# Editing an antibody against ribosomal protein eL30

The target is large ribosomal subunit protein eL30 from Tetrahymena thermophila: MVKKVTQDNIQSKLALVMRSGKATLGYKSTIKAIRNGTAKLVFISNNCPTVRKSEIEYYASLAQISIHHFVGSNVELGTACGKYHRCSTMAILDAGDSDILKTE

The starting antibody Fv, numbered sequentially along each chain: VH: QVQLVQSGAEVKKPGASVKVSCKASGYTFTNSVIHWVRQAPGQGLEWMGYIIISSGDTKYHQNFKDRVTMTRDTSISTAYMELSRLRSDDTAVYYCARITLTEKLTLGFDYWGQGTTVTVSS VL: DIVMSQSPSSLSASVGDRVTITCKSSQSLYSSLFGGNILAWYQQKPGKSPKLLIYWASTRASGVPDRFSGSGSGTDFTLTISSLQPEDFATYYCQQHNPVITFGQGTKLEIK

Predicted structure:
């Protein structure tokens, strides 16, 4: 059976990161975390502007950081992180109790 | 130990195509970017473009974008660069290269393939 | 494209000499996003692939001897070899990254 992470499952894993771990939200802070080697996983919303998406994908790949293409919009990603604002890109710094960094 | 091993030398006629391979080992190939750089005899280094291995997305230098195709096969950890409609001034050594594997993003290439000589002559 | 101009095109020097090579860019290489000058230096020996010496304008790559140093900011950069060794015979290139990449035309260093 192929294990796949549904949007609902991802949202609960992100919520656990926000409660027990560390994340940084926003384009500029995501790039900073990639440069400094603190980012473990990067999320990009489905409506992230094309130029920003391309830049994040490139720099994350240079740093060998995996990218999760979030199925939802920047509103939904922001909500998944427990925030009252939009979030087009964000980085996991410390998963805490979440298994979000595990493949499968 | 990170290694990039390229395919062997090629001799081609004008108008033909060449496909150079670059097999990666010693690191997680799928979470990386491979750049291609060439060097004509007695000349400097010329950047051709890159491929993001996870997505297959590419960026080509404007001088090559109509003639170059960069691809990869993740099942064998290999990147490819194909240059079509070859001319005599495409005679060069072609390198694949990768950004330094460190905790911090360096934006410099410290892992290079050994080079593939492509000769285009009548 | 950002044009990278190196000077001199070639030079000859003796073992023990202090050698400087300059690289000028057509626009500033300082990135406010990354907080530094995105400039690298490479050494290439005949028949070999390039070897990274310096990145971020002044940071020495792992395994590179102390005699190699980089300096400069903005548009003007310098690679210095403080005491030339016989194995330093090579061609040297500067490189910028934004993410389009351009190299300088090279500086050939010959050892007397």
């Amino acid at each position: 059976m192929v294990k796949k992470v549904t949007q609902d499952n991802i949202q609960s894993k992100l919520a656990l990161v926000m409660r027990s771990g560390k994340a940084t939200l926003g384009y500029k802070s995501t790039i900073k975390a990639i440069r400094n080697g603190t980012a473990k996983l990067v999320f990009i919303s489905n409506n992230c502007p094309t130029v920003r998406k391309s830049e994040i994908e490139y720099y994350a790949s240079l740093a060998q950081i995996s990218i999760h293409h979030f199925v939802g919009s920047n509103v939904e990603l922001g909500t998944a992180c427990g925030k009252y604002h939009r979030c087009s890109t964000m980085a996991i710094l410390d998963a805490g109790d979440s298994d979000i960094l595990k493949t499968e | 130990q990170v290694q990039l091993v390229q395919s062997g030398a090629e001799v081609k006629k004008p108008g033909a195509s060449v496909k150079v391979s670059c097999k990666a080992s010693g690191y997680t190939f799928t979470n990386s970017v491979i750049h291609w750089v060439r060097q004509a005899p007695g000349q400097g280094l010329e950047w051709m473009g890159y491929i993001i291995i996870s997505s297959g997305d590419t960026k080509y230098h404007q001088n090559f974008k109509d003639r170059v195709t960069m691809t990869r096969d993740t099942s064998i950890s290999t990147a490819y660069m194909e240059l079509s409609r070859l001319r005599s001034d495409d005679t060069a050594v072609y390198y694949c290269a990768r950004i330094t594997l460190t905790e911090k993003l360096t934006l410099g290439f410290d892992y290079w393939g050994q080079g593939t000589t492509v000769t285009v002559s009548s | 494209d950002i044009v990278m101009s190196q000077s001199p095109s070639s030079l000859s020097a003796s073992v023990g000499d202090r050698v400087t090579i300059t690289c000028k860019s057509s626009q500033s290489l300082y990135s406010s996003l990354f907080g530094g000058n995105i400039l690298a230096w490479y050494q290439q020996k005949p028949g070999k692939s390039p070897k990274l010496l310096i990145y971020w304008a002044s940071t020495r790559a792992s395994g590179v001897p102390d005699r190699f140093s980089g300096s400069g900011s903005g548009t003007d950069f310098t690679l210095t070899i403080s005491s030339l060794q016989p194995e330093d015979f090579a061609t040297y290139y500067c490189q910028q990254h934004n993410p389009v990449i351009t190299f300088g035309q090279g500086t050939k260093l010959e050892i007397k």

Every structure and binding outcome here comes from a prediction, and none from a measurement.

## Heavy-chain S32N

What does asparagine do in place of serine in CDR-H1? Predicted binding is weaker, so the starting design remains the incumbent.

Heavy-chain Ser32 only grazes the target's Ser61 and Gln64, and asparagine adds little. Although heavy-chain Leu101 gains contact with target Leu62, heavy-chain Thr28 and Asn31 lose their hydrogen bonds to target Gln64 and Ser66, and heavy-chain Val33 leaves target Tyr58. The larger side chain may unsettle its own loop.

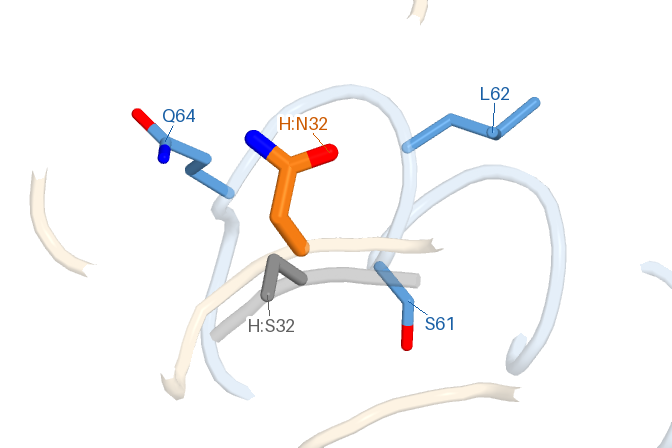
Heavy-chain S32N, with the old side chain in gray, the new one in orange and target Ser61, Leu62 and Gln64 in blue. Each close-up shows one of several predicted models, with close polar atoms joined by dashes; the text counts only contacts that most of the models share.

## Light-chain L33A

How does the antibody respond when a CDR-L1 leucine becomes alanine? The edit is predicted to be harmful and is dropped.

Light-chain Leu33 rests against the target's Lys28 and Ile31. With alanine, the antibody adopts a different pose, leaving this position faintly touching target Ile65 and Ser66. Leucine's hydrophobic reach probably helps hold the original orientation.

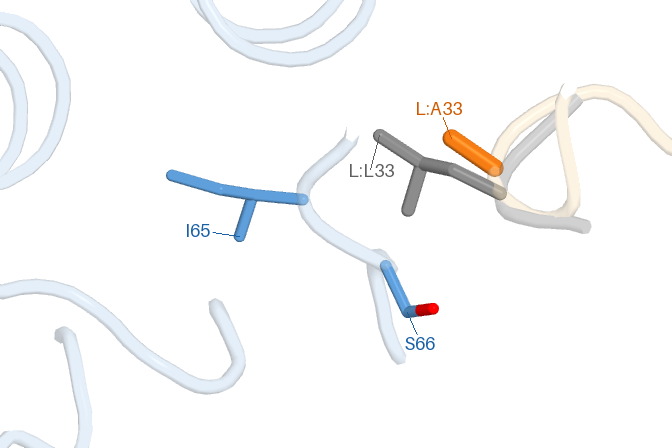
Light-chain L33A near target Ile65 and Ser66, with the old binder laid onto the new pose.

## Light-chain G35E

What happens when glutamate replaces a glycine in the same loop? Predicted affinity increases slightly, and this design becomes the incumbent.

Light-chain Gly35 has only glancing contact with target Arg35. Glutamate forms salt bridges with the target's Lys32 and Arg35, so its negative charge suits this basic stretch of helix. Competition from water may keep the benefit small.

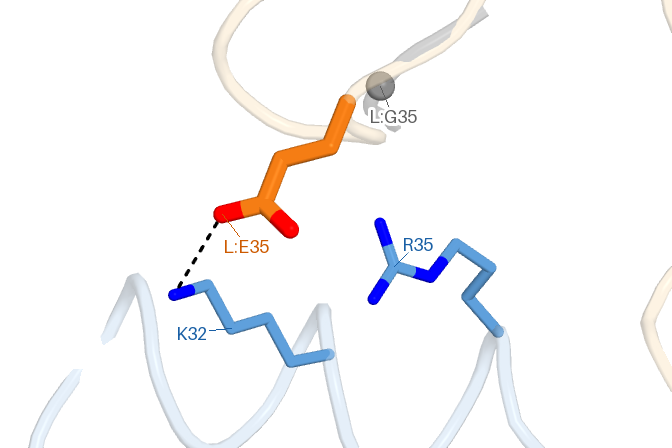
Light-chain G35E beside target Lys32 and Arg35.

## Heavy-chain L101F + light-chain F34L

What if CDR-H3 gains an aromatic ring while CDR-L1 gives one up? Together, the edits are expected to help slightly, and both are carried forward.

Heavy-chain Leu101 touches target Ala63, while the broader phenylalanine also covers target Gly37, whose lack of a side chain can let a ring approach closely. Light-chain Leu34 loses phenylalanine's packing against target Arg35 but retains the backbone hydrogen bond to it, along with contacts to target Ile31 and Tyr59. This design cannot separate the edits' contributions.

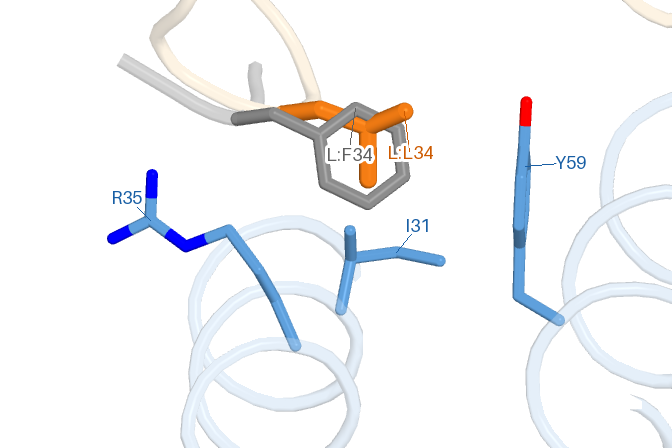
Light-chain F34L among target Ile31, Arg35 and Tyr59.

## Light-chain L33V

How does valine compare with leucine at light-chain position 33? Predicted affinity decreases, and leucine stays.

Valine keeps leucine's contacts with target Tyr27 and Ile31 and adds target Lys28, so the local contacts do not explain the result. Farther away, heavy-chain Val33 and Ile52 lose target Tyr58, with Ile52 moving to target Ser61, and heavy-chain Thr28 loses its hydrogen bond. A shorter side chain may subtly change how the antibody sits.

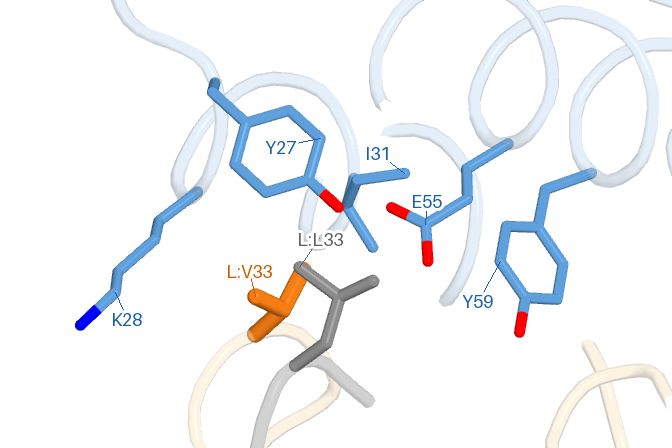
Light-chain L33V with target Tyr27, Lys28, Ile31, Glu55 and Tyr59.

## Heavy-chain E103K + light-chain P99D

What comes of reversing a CDR-H3 charge and putting aspartate in CDR-L3? Predicted binding is about the same, and the incumbent stands.

Heavy-chain residue 103 merely brushes the target's Asn36 and Gly37 with either charge. Light-chain Pro99 lies against target Tyr58, whereas aspartate makes no lasting contact. Both positions seem peripheral, unless their effects cancel.

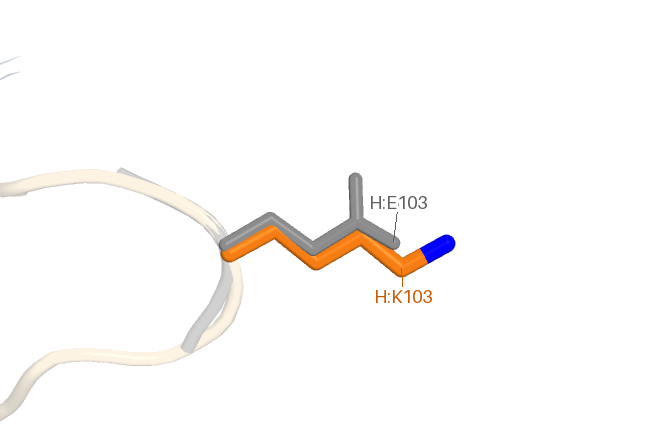
Heavy-chain E103K, with no target residue close enough to draw.

## Heavy-chain K104F + L105Y

How do neighboring aromatic residues fare in CDR-H3? The pair is expected to hurt and is not kept.

Heavy-chain Lys104 contacts target Asn36, but phenylalanine finds no consistent partner. Heavy-chain Leu105 nestles among target Arg35, Leu62 and Ala63, with a backbone-to-backbone hydrogen bond to Arg35. Tyrosine makes its own hydrogen bonds to target Arg35 and Asn36 but abandons Leu62 and Ala63. Heavy-chain Phe101 also changes partners, and light-chain Trp56 loses target Arg35. The new polar contacts may not repay the lost hydrophobic fit.

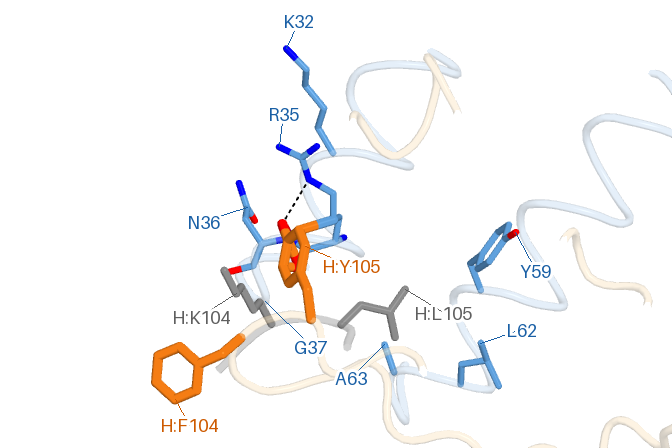
Heavy-chain K104F + L105Y with target Lys32, Arg35, Asn36, Gly37, Tyr59, Leu62 and Ala63.

## Heavy-chain I99L + light-chain L33F

What follows from swapping a CDR-H3 isoleucine for its isomer while enlarging light-chain Leu33? Predicted binding is much weaker, and both edits are discarded.

Heavy-chain residue 99 meets target Leu62 either way. Light-chain Phe33 keeps target Ile31 but leaves target Tyr27 for Ile34 and Tyr59, adding a backbone hydrogen bond to target Arg35. The pose shifts, and heavy-chain contacts around target Ser61 and Gln64 rearrange. The ring may be too bulky for the original fit, though neither edit is tested alone.

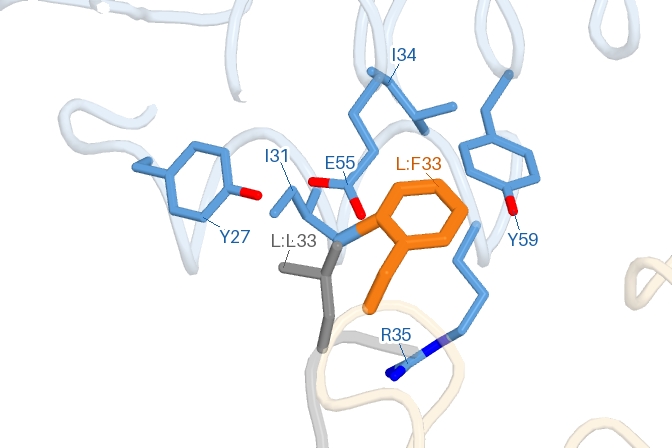
Light-chain L33F with target Tyr27, Ile31, Ile34, Arg35, Glu55 and Tyr59.

## Heavy-chain I99V + T100G

What does trimming adjacent CDR-H3 residues do? Predicted binding is stronger, making this design the incumbent.

Heavy-chain Val99 preserves isoleucine's contact with target Leu62, and heavy-chain residue 100 has no regular target partner before or after. Next door, heavy-chain Phe101 moves from target Ala63 to Asn36. These contacts do not clearly explain the gain; the smaller residues may let the loop settle more comfortably.

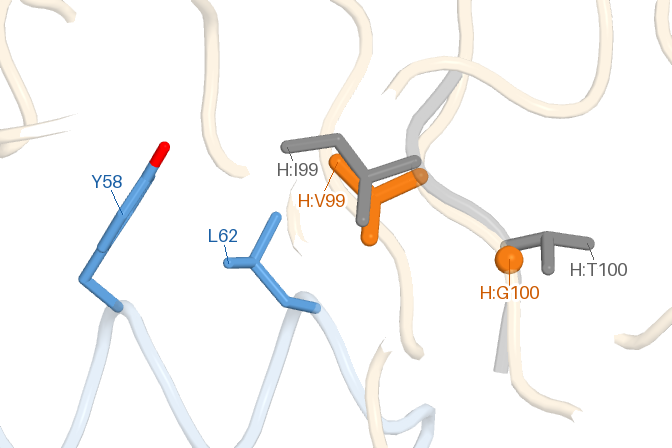
Heavy-chain I99V + T100G near target Tyr58 and Leu62.

## Heavy-chain S32L + light-chain E35L

What if leucine replaces a polar residue in each chain's first CDR? Predicted affinity decreases sharply, so the incumbent is unchanged.

Light-chain Leu35 leans on target Lys32 but cannot make glutamate's salt bridge to target Arg35. Heavy-chain Leu32, like serine, only skims target Ser61. Elsewhere, heavy-chain Thr28 loses its hydrogen bond, heavy-chain Leu107 loses target Tyr59, and heavy-chain Lys104 comes near the like charge of target Arg35. Crowding in CDR-H1 and a poorer charge balance could both contribute.

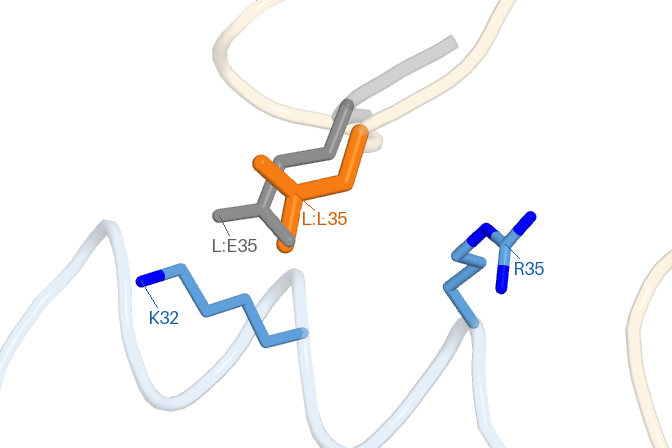
Light-chain E35L beside target Lys32 and Arg35.

## Heavy-chain S54G + light-chain E35G

How does the design fare with glycine in CDR-H2 and glycine restored in CDR-L1? The pair is predicted to be harmless but brings no clear gain, and it is not adopted.

Heavy-chain Ser54's faint contact with target Ser61 disappears, as does light-chain Glu35's salt bridge to target Arg35. Light-chain Leu34 picks up target Ile31, perhaps compensating. The salt bridge appears dispensable here, consistent with its slight earlier benefit.

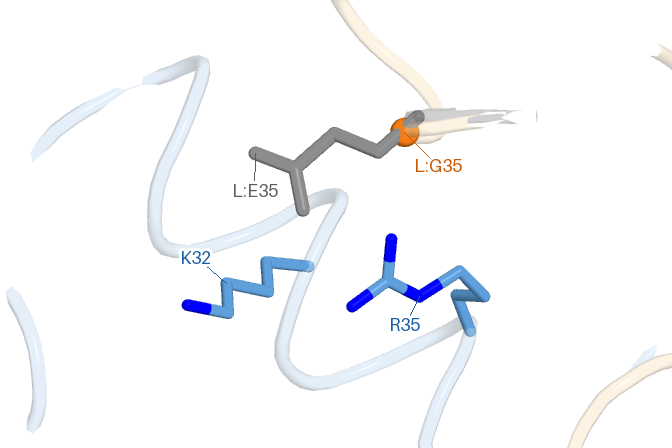
Light-chain E35G with target Lys32 and Arg35.

## Heavy-chain S32Y + light-chain H97D

What is the effect of tyrosine in CDR-H1 combined with aspartate in CDR-L3? The edits are predicted to be very harmful, and neither is retained.

In the incumbent, light-chain His97 presses against target Tyr58 and hydrogen-bonds to it, while heavy-chain Ser32 hardly reaches the target. The edited antibody cannot be placed reliably, so its contacts are unknown. Losing the histidine and crowding CDR-H1 are both plausible causes.

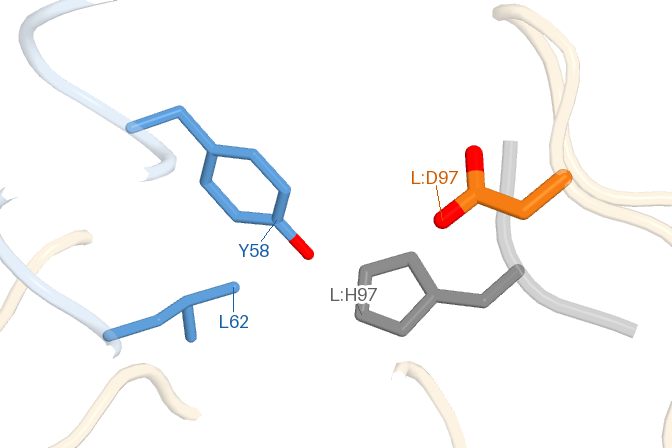
Light-chain H97D with target Tyr58 and Leu62.

## Heavy-chain F101L

What happens when heavy-chain position 101 alone returns to leucine? The result is weaker predicted binding, so phenylalanine stays.

The ring lies over the target's Asn36 and Gly37, whereas leucine turns to target Ala63 and Gln64. Despite some new contacts elsewhere, heavy-chain Thr28 loses its hydrogen bond and heavy-chain Leu105 loses its packing against target Arg35. This isolates a preference for phenylalanine in the current loop, possibly because its flat face fits the end of the target helix.

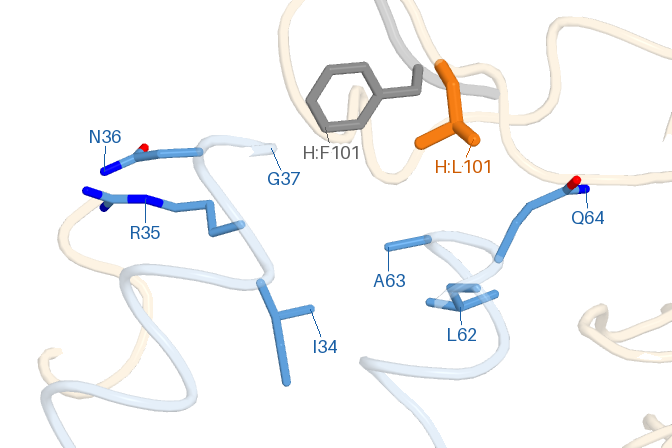
Heavy-chain F101L with target Ile34, Arg35, Asn36, Gly37, Leu62, Ala63 and Gln64.

## Heavy-chain V33W

How does tryptophan perform in place of a CDR-H1 valine? It is expected to hurt badly, and the incumbent holds.

Heavy-chain Val33 fits against the target's Tyr58, Ser61 and Leu62. With tryptophan, no trustworthy pose emerges. Its large ring system probably has no room against this helix.

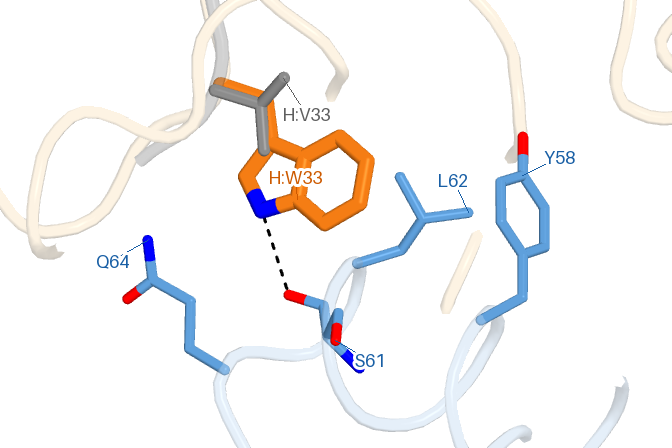
Heavy-chain V33W near target Tyr58, Ser61, Leu62 and Gln64, with the old binder laid onto the new pose.

## Heavy-chain I99V + T100G + L101F with light-chain F34L + G35E

The best design overall carries these five edits. Its predicted binding is far stronger than the starting design's, and its interface is modelled with confidence.

Its sequence: VH: QVQLVQSGAEVKKPGASVKVSCKASGYTFTNSVIHWVRQAPGQGLEWMGYIIISSGDTKYHQNFKDRVTMTRDTSISTAYMELSRLRSDDTAVYYCARVGFTEKLTLGFDYWGQGTTVTVSS VL: DIVMSQSPSSLSASVGDRVTITCKSSQSLYSSLLEGNILAWYQQKPGKSPKLLIYWASTRASGVPDRFSGSGSGTDFTLTISSLQPEDFATYYCQQHNPVITFGQGTKLEIK

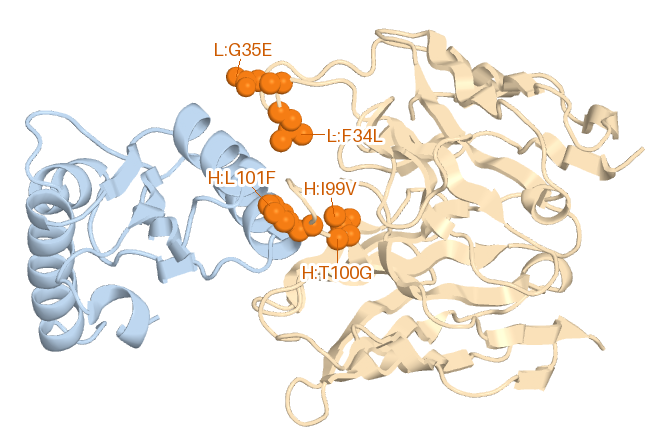
The whole final complex, with the target in pale blue, the binder in pale orange and side chains that differ from the start as orange spheres.

## What eL30 wants from a binder

The predictions favor a close fit around the target helix bearing Tyr58, Tyr59 and Leu62. Heavy-chain His35 and light-chain His97 hydrogen-bond to target Tyr58, while heavy-chain Val33, Tyr50 and Ile52 surround it. Aliphatic side chains at heavy-chain positions 99, 105 and 107 cover target Leu62 and Tyr59. Small residues are favored at heavy-chain position 32, beside the hydrogen bonds to target Gln64 and Ser66, and in the heavy-chain Val99 and Gly100 pair.

Along the target helix bearing Ile31 and Arg35, the predictions favor leucine at light-chain position 33, with phenylalanine at heavy-chain position 101 covering the helix's end. Glutamate at light-chain position 35 offers a small, optional charge match.

The predictions argue against bulk at heavy-chain position 33 and against shortening light-chain Leu33. Enlarging heavy-chain Ser32, heavy-chain Leu105 or light-chain Leu33 also looks unfavorable, though most of that evidence comes from paired edits. Above all, they favor edits that preserve the antibody's pose, including the backbone hydrogen bond from heavy-chain Thr28 to target Gln64.